# A minibinder and its variants against an HrpB1 family protein

We start with an 88-residue minibinder whose long first helix lies against the target, an HrpB1 family type III secretion system apparatus protein.

Here is the binder: SFSENGDGFVGRFFRAFVRIFVNAFAVLVRVPWRLGEIAQERRKKSDDDEDKEEIDAKLKSTKERLPEVFNNGDLENASFLKLYNEFQ

And here is the target: MLNSQPAPSAATVPPDYLQCSHDVVCGLIDTVSAALFARFPKAAGDTLDVELVLDALRVFRPAVAEIGMLDGVLHIVHGRWNDAAHALRALIDLAPDFVYAKAMMAYCLASKGEPGWRQWAHSALESNPNREALELVRALEAREDLNHAVRDYRGGEFTIPESCRPFAGEPQDEPSRRDDGPASSPASAPQLNYLRA

Predicted starting complex, target first:
């Protein structure tokens, strides 16, 4: 009994041009991400083409968390903060282990001036955050403390809040790094001592 | 790379955004120290008590404008450069 039939891929699988390859999907996600983050949180230009590519990605991969994240980012660059929060909320519900969504939700709500951002910031910290999510949450806390200090300012000399000190550390090109050697460089600088894109 | 666990291409761009955001915030919160350094350098070059009092008065008035700069929510260097230019 000889039953050596070729793979039935042509009969039971969509054509290759509809069955977008893993590499093509990755390239599209990279391209959309680069476009939306280029001047984030501001739009870098007309986003119509980016929106069409993102729509196609949803068709090709409807359950991928990264695509859901880009939905939220797209809303943010258009200033649609409520829509962004809704998209990020839906993403968090579907992919609670997606480490960036809670931190971005905190950023989104803090940018709106909504006090609920602290709840999401704390939830992000409890969810095994990576370094960048932790740094964003700490910076949001420091920025809120700074905003509070601005609101309370009554004249005289302005003093930055204590939570801002890790960010205000020694300038990265100052001689103290050369004068004091290695112990002063890593300990006295914020963990973001290269301040760059 | 492409991933459903969230560590792919979006994660790379998220990290870049955080670095830009934190860097812009860091530059902003250093402004009070940078203004003090500039004023101190000018005081060292001044031989006249009247000049030193003018430098101190300008520093004080510039620092009183810091809440305005912070309140505009500009995390780019533009507000910082504007304040420096006015301090000159």
């Amino acid at each position: 009994m000889l039953n050596s039939q070729p793979a039935p891929s042509a009969a039971t699988v969509p054509p290759d041009y509809l069955q977008c390859s893993h590499d093509v999907v990755c390239g599209l996600i990279d391209t959309v991400s680069a476009a939306l983050f280029a001047r984030f949180p501001k739009a870098a230009g007309d986003t119509l083409d980016v929106e069409l590519v993102l729509d196609a990605l949803r068709v090709f991969r409807p359950a991928v968390a990264e695509i859901g994240m880009l939905d939220g980012v797209l809303h943010i660059v258009h200033g649609r903060w409520n829509d962004a929060a809704h998209a990020l909320r839906a993403l968090i519900d579907l992919a609670p282990d997606f480490v960036y969504a809670k931190a971005m939700m905190a950023y989104c709500l803090a940018s709106k001036g909504e006090p609920g951002w602290r709840q999401w910031a704390h939830s992000a910290l409890e969810s095994n955050p990576n370094r960048e999510a932790l740094e964003l949450v700490r910076a949001l806390e420091a920025r809120e403390d700074l905003n509070h200090a601005v609101r309370d300012y009554r004249g005289g000399e302005f003093t930055i809040p204590e939570s801002c000190r890790p960010f205000a550390g020694e300038p990265q090109d100052e001689p103290s790094r050369r004068d004091d050697g290695p112990a002063s460089s890593p300990a006295s600088a914020p963990q973001l001592n290269y301040l760059r894109a | 790379s492409f991933s459903e666990n969230g560590d792919g291409f979006v994660g790379r761009f998220f990290r870049a955004f955080v670095r830009i955001f934190v860097n812009a915030f860091a530059v902003l919160v250093r402004v009070p120290w940078r203004l003090g350094e500039i004023a101190q350098e000018r005081r060292k070059k001044s031989d006249d008590d009247e000049d030193k009092e003018e430098i101190d008065a300008k520093l004080k008035s510039t620092k009183e404008r810091l809440p305005e700069v912070f309140n505009n929510g500009d995390l780019e260097n533009a507000s910082f450069l504007k304040l420096y230019n006015e301090f000159q």

Along that helix, binder F13, F14, F17, F21 and F25 meet a largely nonpolar surface that includes target F37, M104, L136 and F167. The second helix rests on target V150. All the structures and binding effects we discuss are model predictions, so please don't take them as experimental results.

Variant 1. V10L and K63Q together are expected to strengthen the complex. In helix 1, binder L10 keeps target E66 and M69, trades L70 for F98, and loses a backbone hydrogen bond. In helix 2, binder Q63 settles against target V150 and F158, where lysine only grazed F158. The binder shifts, and its R12 loses a salt bridge to target D30. Better packing may outweigh these losses, though we cannot credit either mutation alone. We carry both forward.

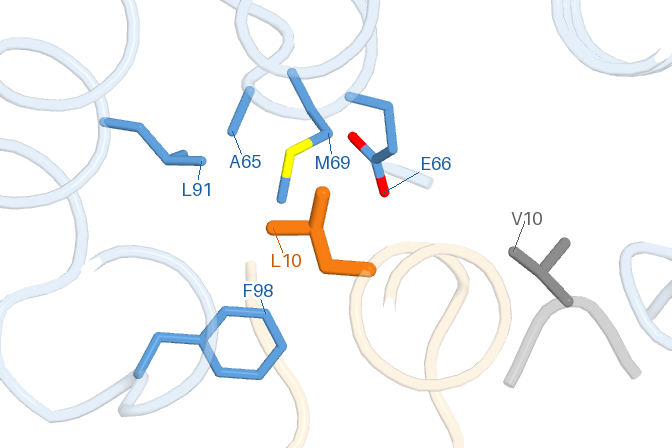
V10L near target E66, M69 and F98, with the old binder overlaid on the new pose, the old side chain gray, the new orange and target residues blue. Dashes in these pictures mark polar contacts in a single prediction; the description keeps to bonds found in a majority of the models.

Variant 2. With V18R, the modelled complex seems far more loosely bound. The valine in helix 1 sat against target E132 and L136; with arginine, the binder cannot be placed reliably. A nearby glutamate might seem inviting, but arginine is probably too large for this spot. We keep valine.

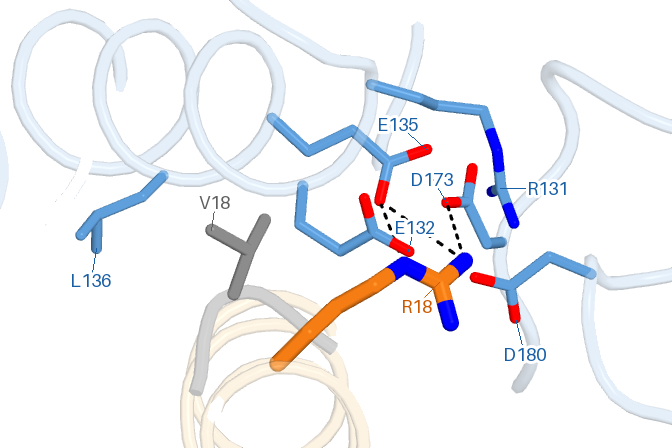
V18R beside target E132, E135 and L136.

Variant 3. With I20P and R30V, predicted binding comes out far weaker than for the best design so far. In helix 1, binder I20 touched target F37 and F40, while binder R30 hydrogen-bonded to the backbone of target A168. Now no dependable arrangement emerges. Proline may disrupt this closely engaged stretch of helix, but the two effects are inseparable here, and we drop both mutations.

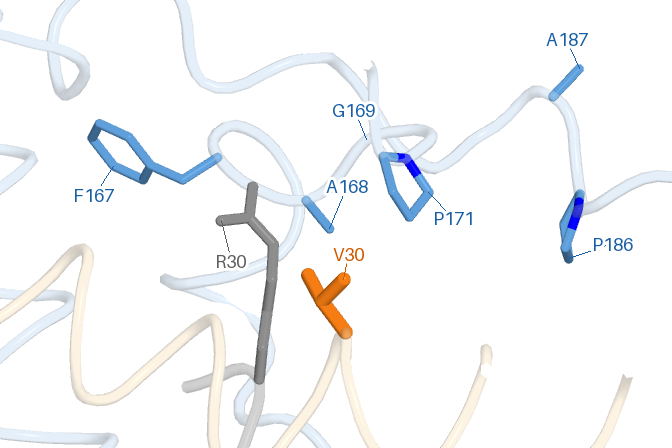
R30V near target F167, A168 and G169.

Variant 4. For L10K with F17L, the model reports severely impaired binding. Binder L10 lay against target E66, M69 and F98, and binder F17 against a patch including target F37, F40 and M104. The variant has no convincing placement. Adding charge to the first site or removing a ring from the second could be responsible. Neither mutation stays.

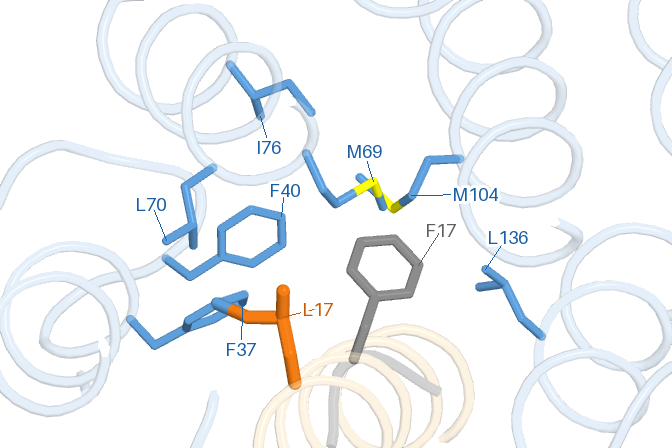
F17L among target F37, F40, M104 and L136.

Variant 5. Under A26K, the predicted affinity hardly moves. The alanine in helix 1 only brushed target F167, and the longer lysine lies against it. That extra contact apparently adds little, so alanine remains.

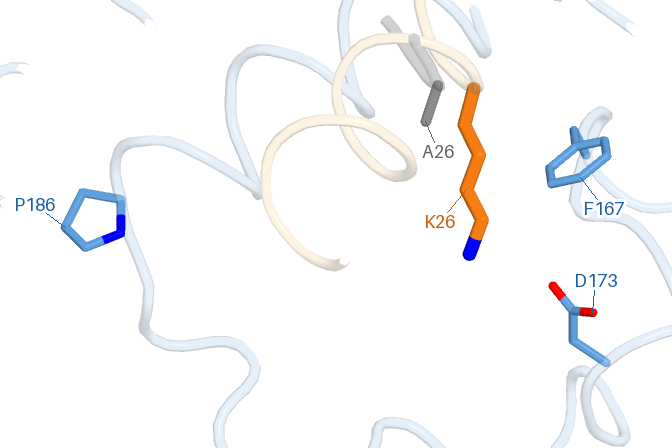
A26K next to target F167.

Variant 6. The computed outcome of N72F is a less stable complex. This helix 2 position goes from grazing target K42 to grazing target R143. The pose shifts, with binder W33 reaching target E170 and binder F17 leaving target F37. The new ring seems to find no pocket to bury itself in, and we keep asparagine.

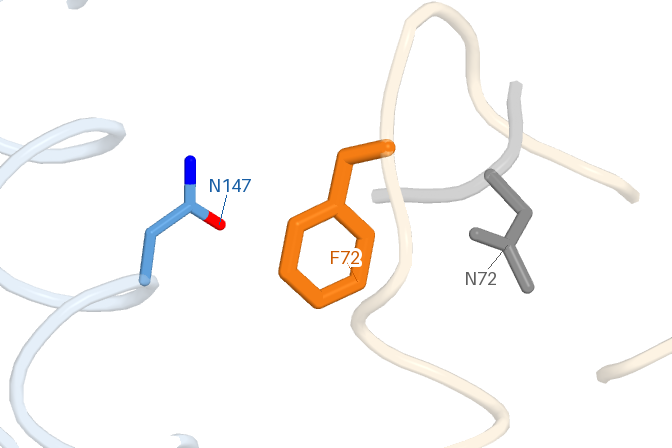
N72F near target N147, with the old binder overlaid on the new pose.

Variant 7. Note that P32I is expected to strengthen the complex. The proline in helix 1 touched target L146; isoleucine keeps that contact and adds target V150 and F158. A branched hydrocarbon plausibly suits this nonpolar patch, and restoring a backbone hydrogen-bond donor may also steady the helix. P32I joins the best design so far.

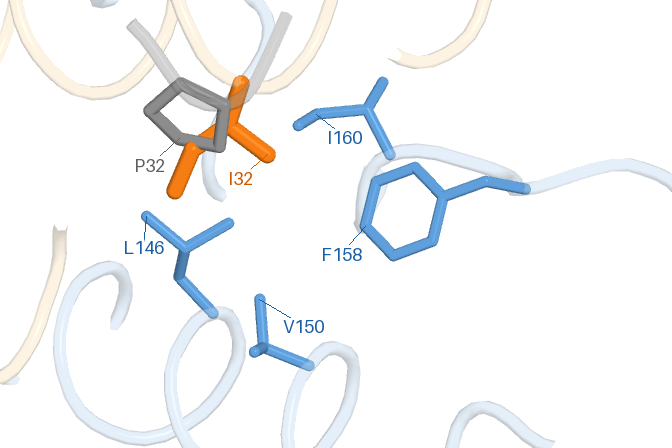
P32I with target L146, V150 and F158.

Variant 8. With E64Q, the modelled complex seems about as tightly bound. Both side chains lean from helix 2 onto target V150, which suggests that the charge matters little here. We stay with glutamate.

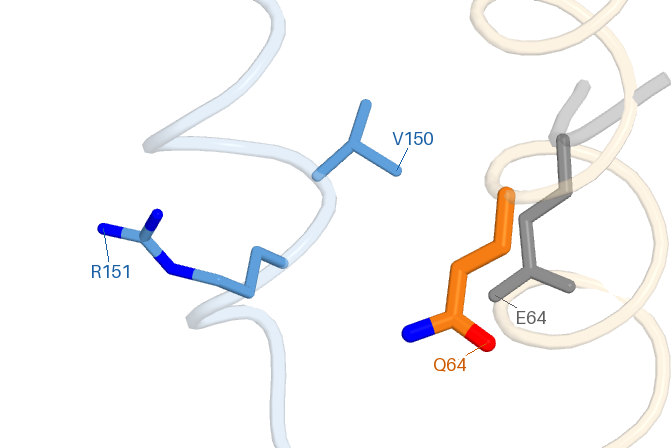
E64Q beside target V150 and R151.

Variant 9. With W33V, predicted binding comes out about equal to the best design so far. The tryptophan in helix 1 spanned target I160, R165 and A168, whereas valine reaches only I160. The large ring appears dispensable, but valine brings no clear gain and is not kept.

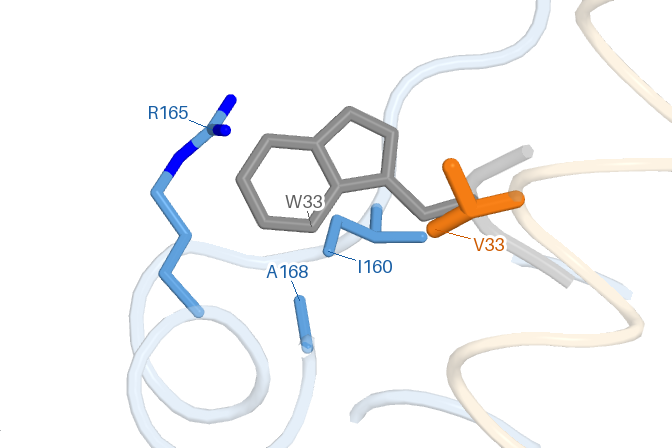
W33V near target I160, R165 and A168.

Variant 10. For F14Y with R15K, the model gives essentially unaltered binding. In helix 1, tyrosine keeps target Y100 and M104 and gains F98, but loses others, including L136. Lysine touches target Y100 and E132 without arginine's hydrogen bond to Y100. Preserving an aromatic ring and a positive charge may be enough. We leave the pair aside.

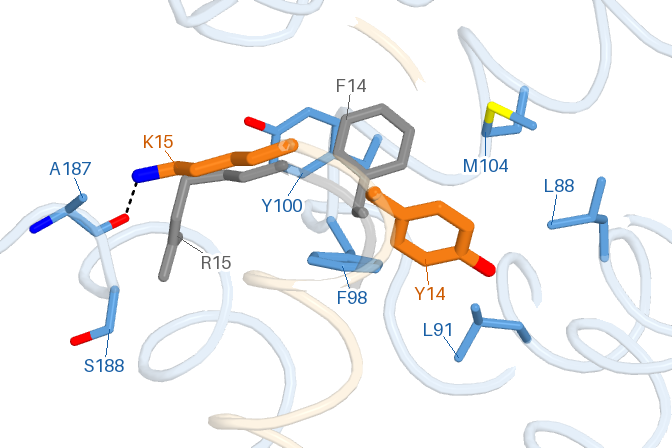
F14Y and R15K around target F98, Y100 and M104.

Variant 11. Under W33A, the computed affinity stays about level. Alanine gives up tryptophan's contacts with target R165 and A168 and scarcely reaches I160. As with valine, we see that a residue can touch a broad surface yet apparently contribute little. Tryptophan stays.

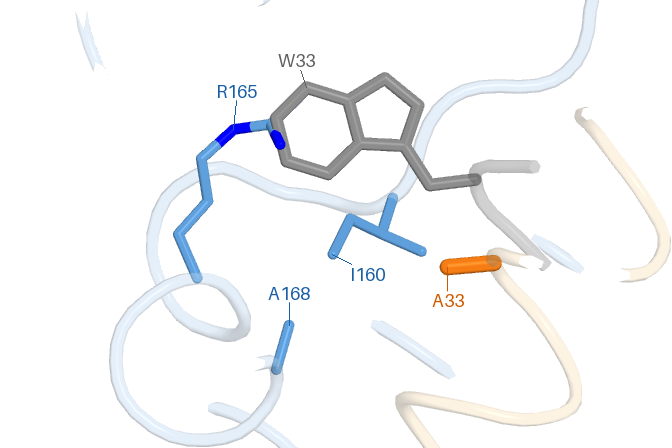
W33A facing target I160, R165 and A168.

Variant 12. N5L with W33V leaves the predicted stability of the complex much the same. In the binder's opening loop, asparagine skimmed target Y100, while leucine meets target I29. Binder V33 again holds only target I160. Since W33V alone was neutral, the loop contact probably adds little. We adopt neither.

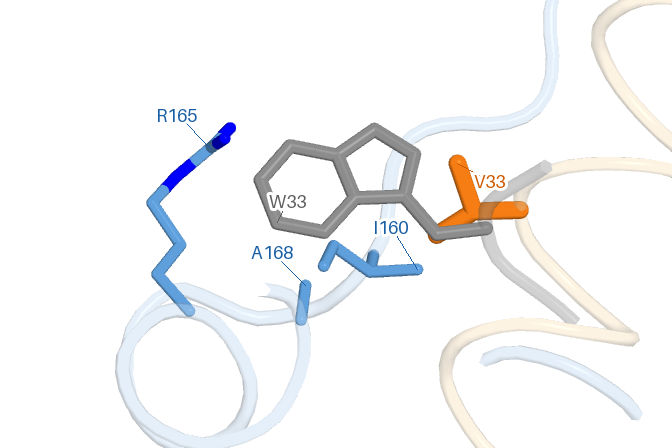
W33V alongside target I160, R165 and A168.

Variant 13. P67L is expected to make the complex stronger. The proline in helix 2 hardly reached target N147, but leucine lies against target L146, N147 and V150. Elsewhere, binder D56 gains target Y153. Leucine probably fills out the nonpolar patch beside binder I32, and it may favor the helix too. We carry it forward.

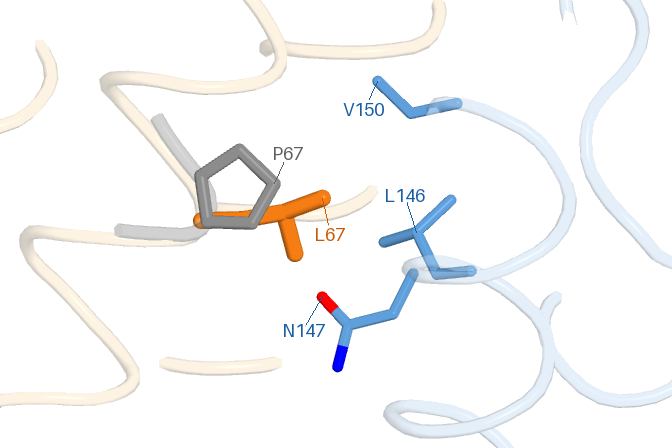
P67L with target L146, N147 and V150.

Variant 14. With Q63P, the complex seems roughly as tight in the model. Proline in helix 2 retains target V150 but loses target F158, which binder L59 now touches. That exchange may compensate. We retain glutamine.

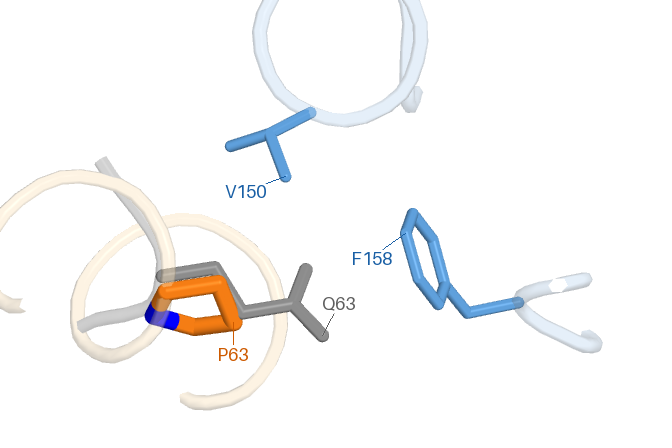
Q63P beside target V150 and F158.

Variant 15. With E4W and E64P, computed binding about matches the best design so far. The binder's loop glutamate only skirted target D97 and F98, while tryptophan rests on target E66 and F98. Binder P64 makes firmer contact with target V150. Binder F2 loses target F98, however, so gains and losses may cancel. Neither mutation is kept.

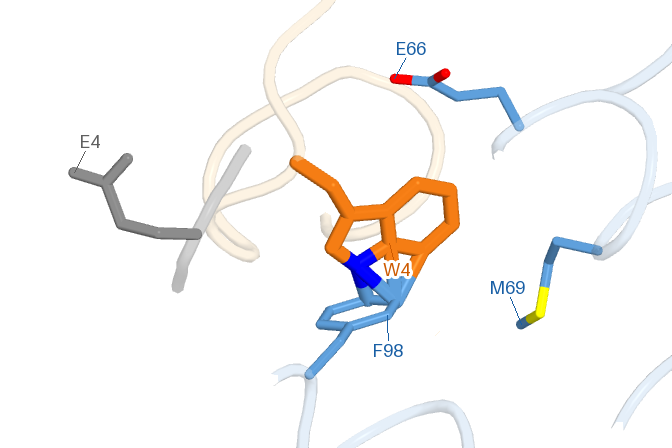
E4W near target E66, M69 and F98, with the old binder overlaid on the new pose.

Variant 16. For F2M with Q40N, the model shows little change in binding. The binder's loop phenylalanine touched target E66, L91, A95 and F98; methionine keeps only A95. In helix 1, the shorter amide still meets target E157. The contacts don't explain why the loss costs so little. We move on without either.

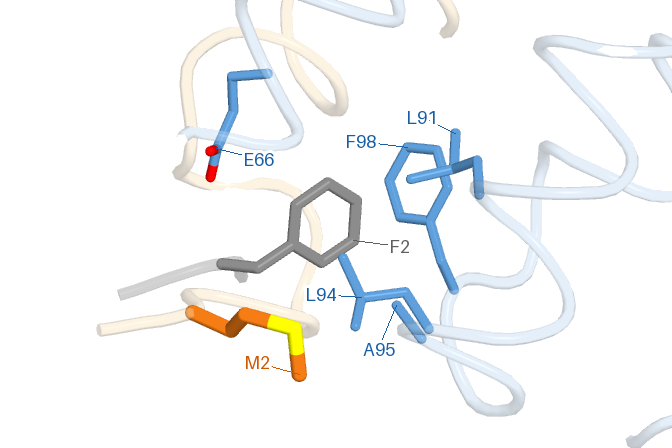
F2M among target E66, L91, A95 and F98.

Variant 17. Under F17R, the predicted affinity holds roughly steady. The ring sat against target F40, M104 and Y107. Arginine instead runs along target F37, R39 and F40, hydrogen-bonding to the backbone of F37, A38 and F40. Those bonds may repay the lost aromatic packing. Phenylalanine remains.

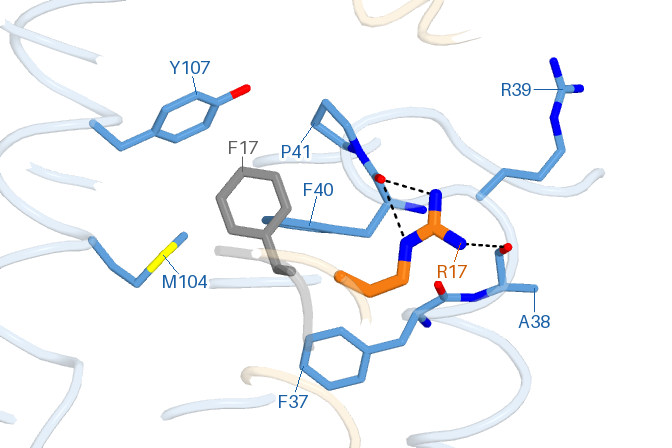
F17R with target F37, A38, R39, F40, M104 and Y107.

Variant 18. The computed outcome of V18T is a complex of similar stability. Threonine has nearly valine's shape and keeps target E132 and L136. Set beside V18R, this suggests that compactness matters more here than being strictly nonpolar. We keep valine.

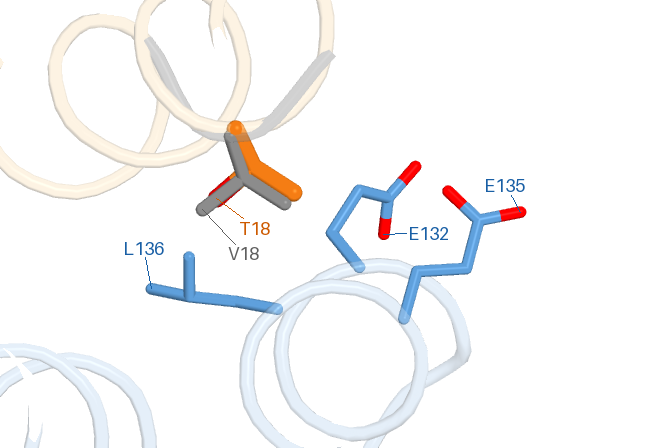
V18T next to target E132, E135 and L136.

The best design overall is variant 13, which carries V10L, P32I, K63Q and P67L. It is predicted to bind far better than the start, with a confidently modelled interface.

Here is its sequence: SFSENGDGFLGRFFRAFVRIFVNAFAVLVRVIWRLGEIAQERRKKSDDDEDKEEIDAKLKSTQERLLEVFNNGDLENASFLKLYNEFQ

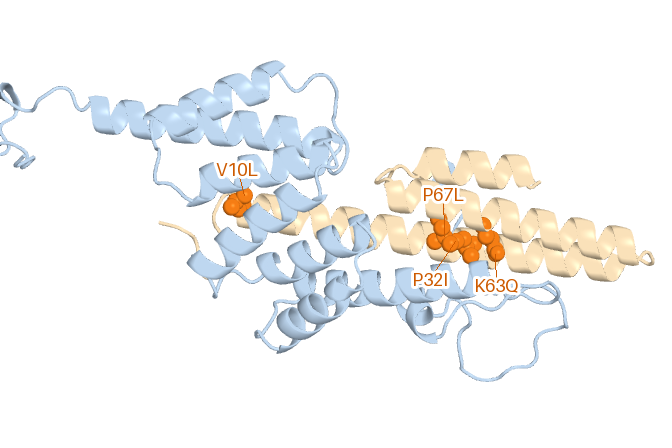
The whole final complex, with the target pale blue, the binder pale orange and side chains that differ from the start as orange spheres.

So what does this target want? The predictions favor a helix with a largely aromatic face, here binder F13, F14, F17, F21 and F25, and a compact valine or threonine at binder position 18. They favor branched nonpolar side chains at binder positions 32 and 67, covering the patch around target L146, V150 and F158. Binder L10 and Q63 are favored as a pair. There is latitude, too: binder position 33 can shrink, and position 17 accepts an arginine that reaches the target backbone.

On the binder, the predictions argue against arginine at 18, phenylalanine at 72, and the combinations I20P with R30V and L10K with F17L. Judge proline by its position: it is tolerated at 63 and, alongside E4W, at 64, while at 32 and 67 predicted binding improves with side chains that reach farther across the target.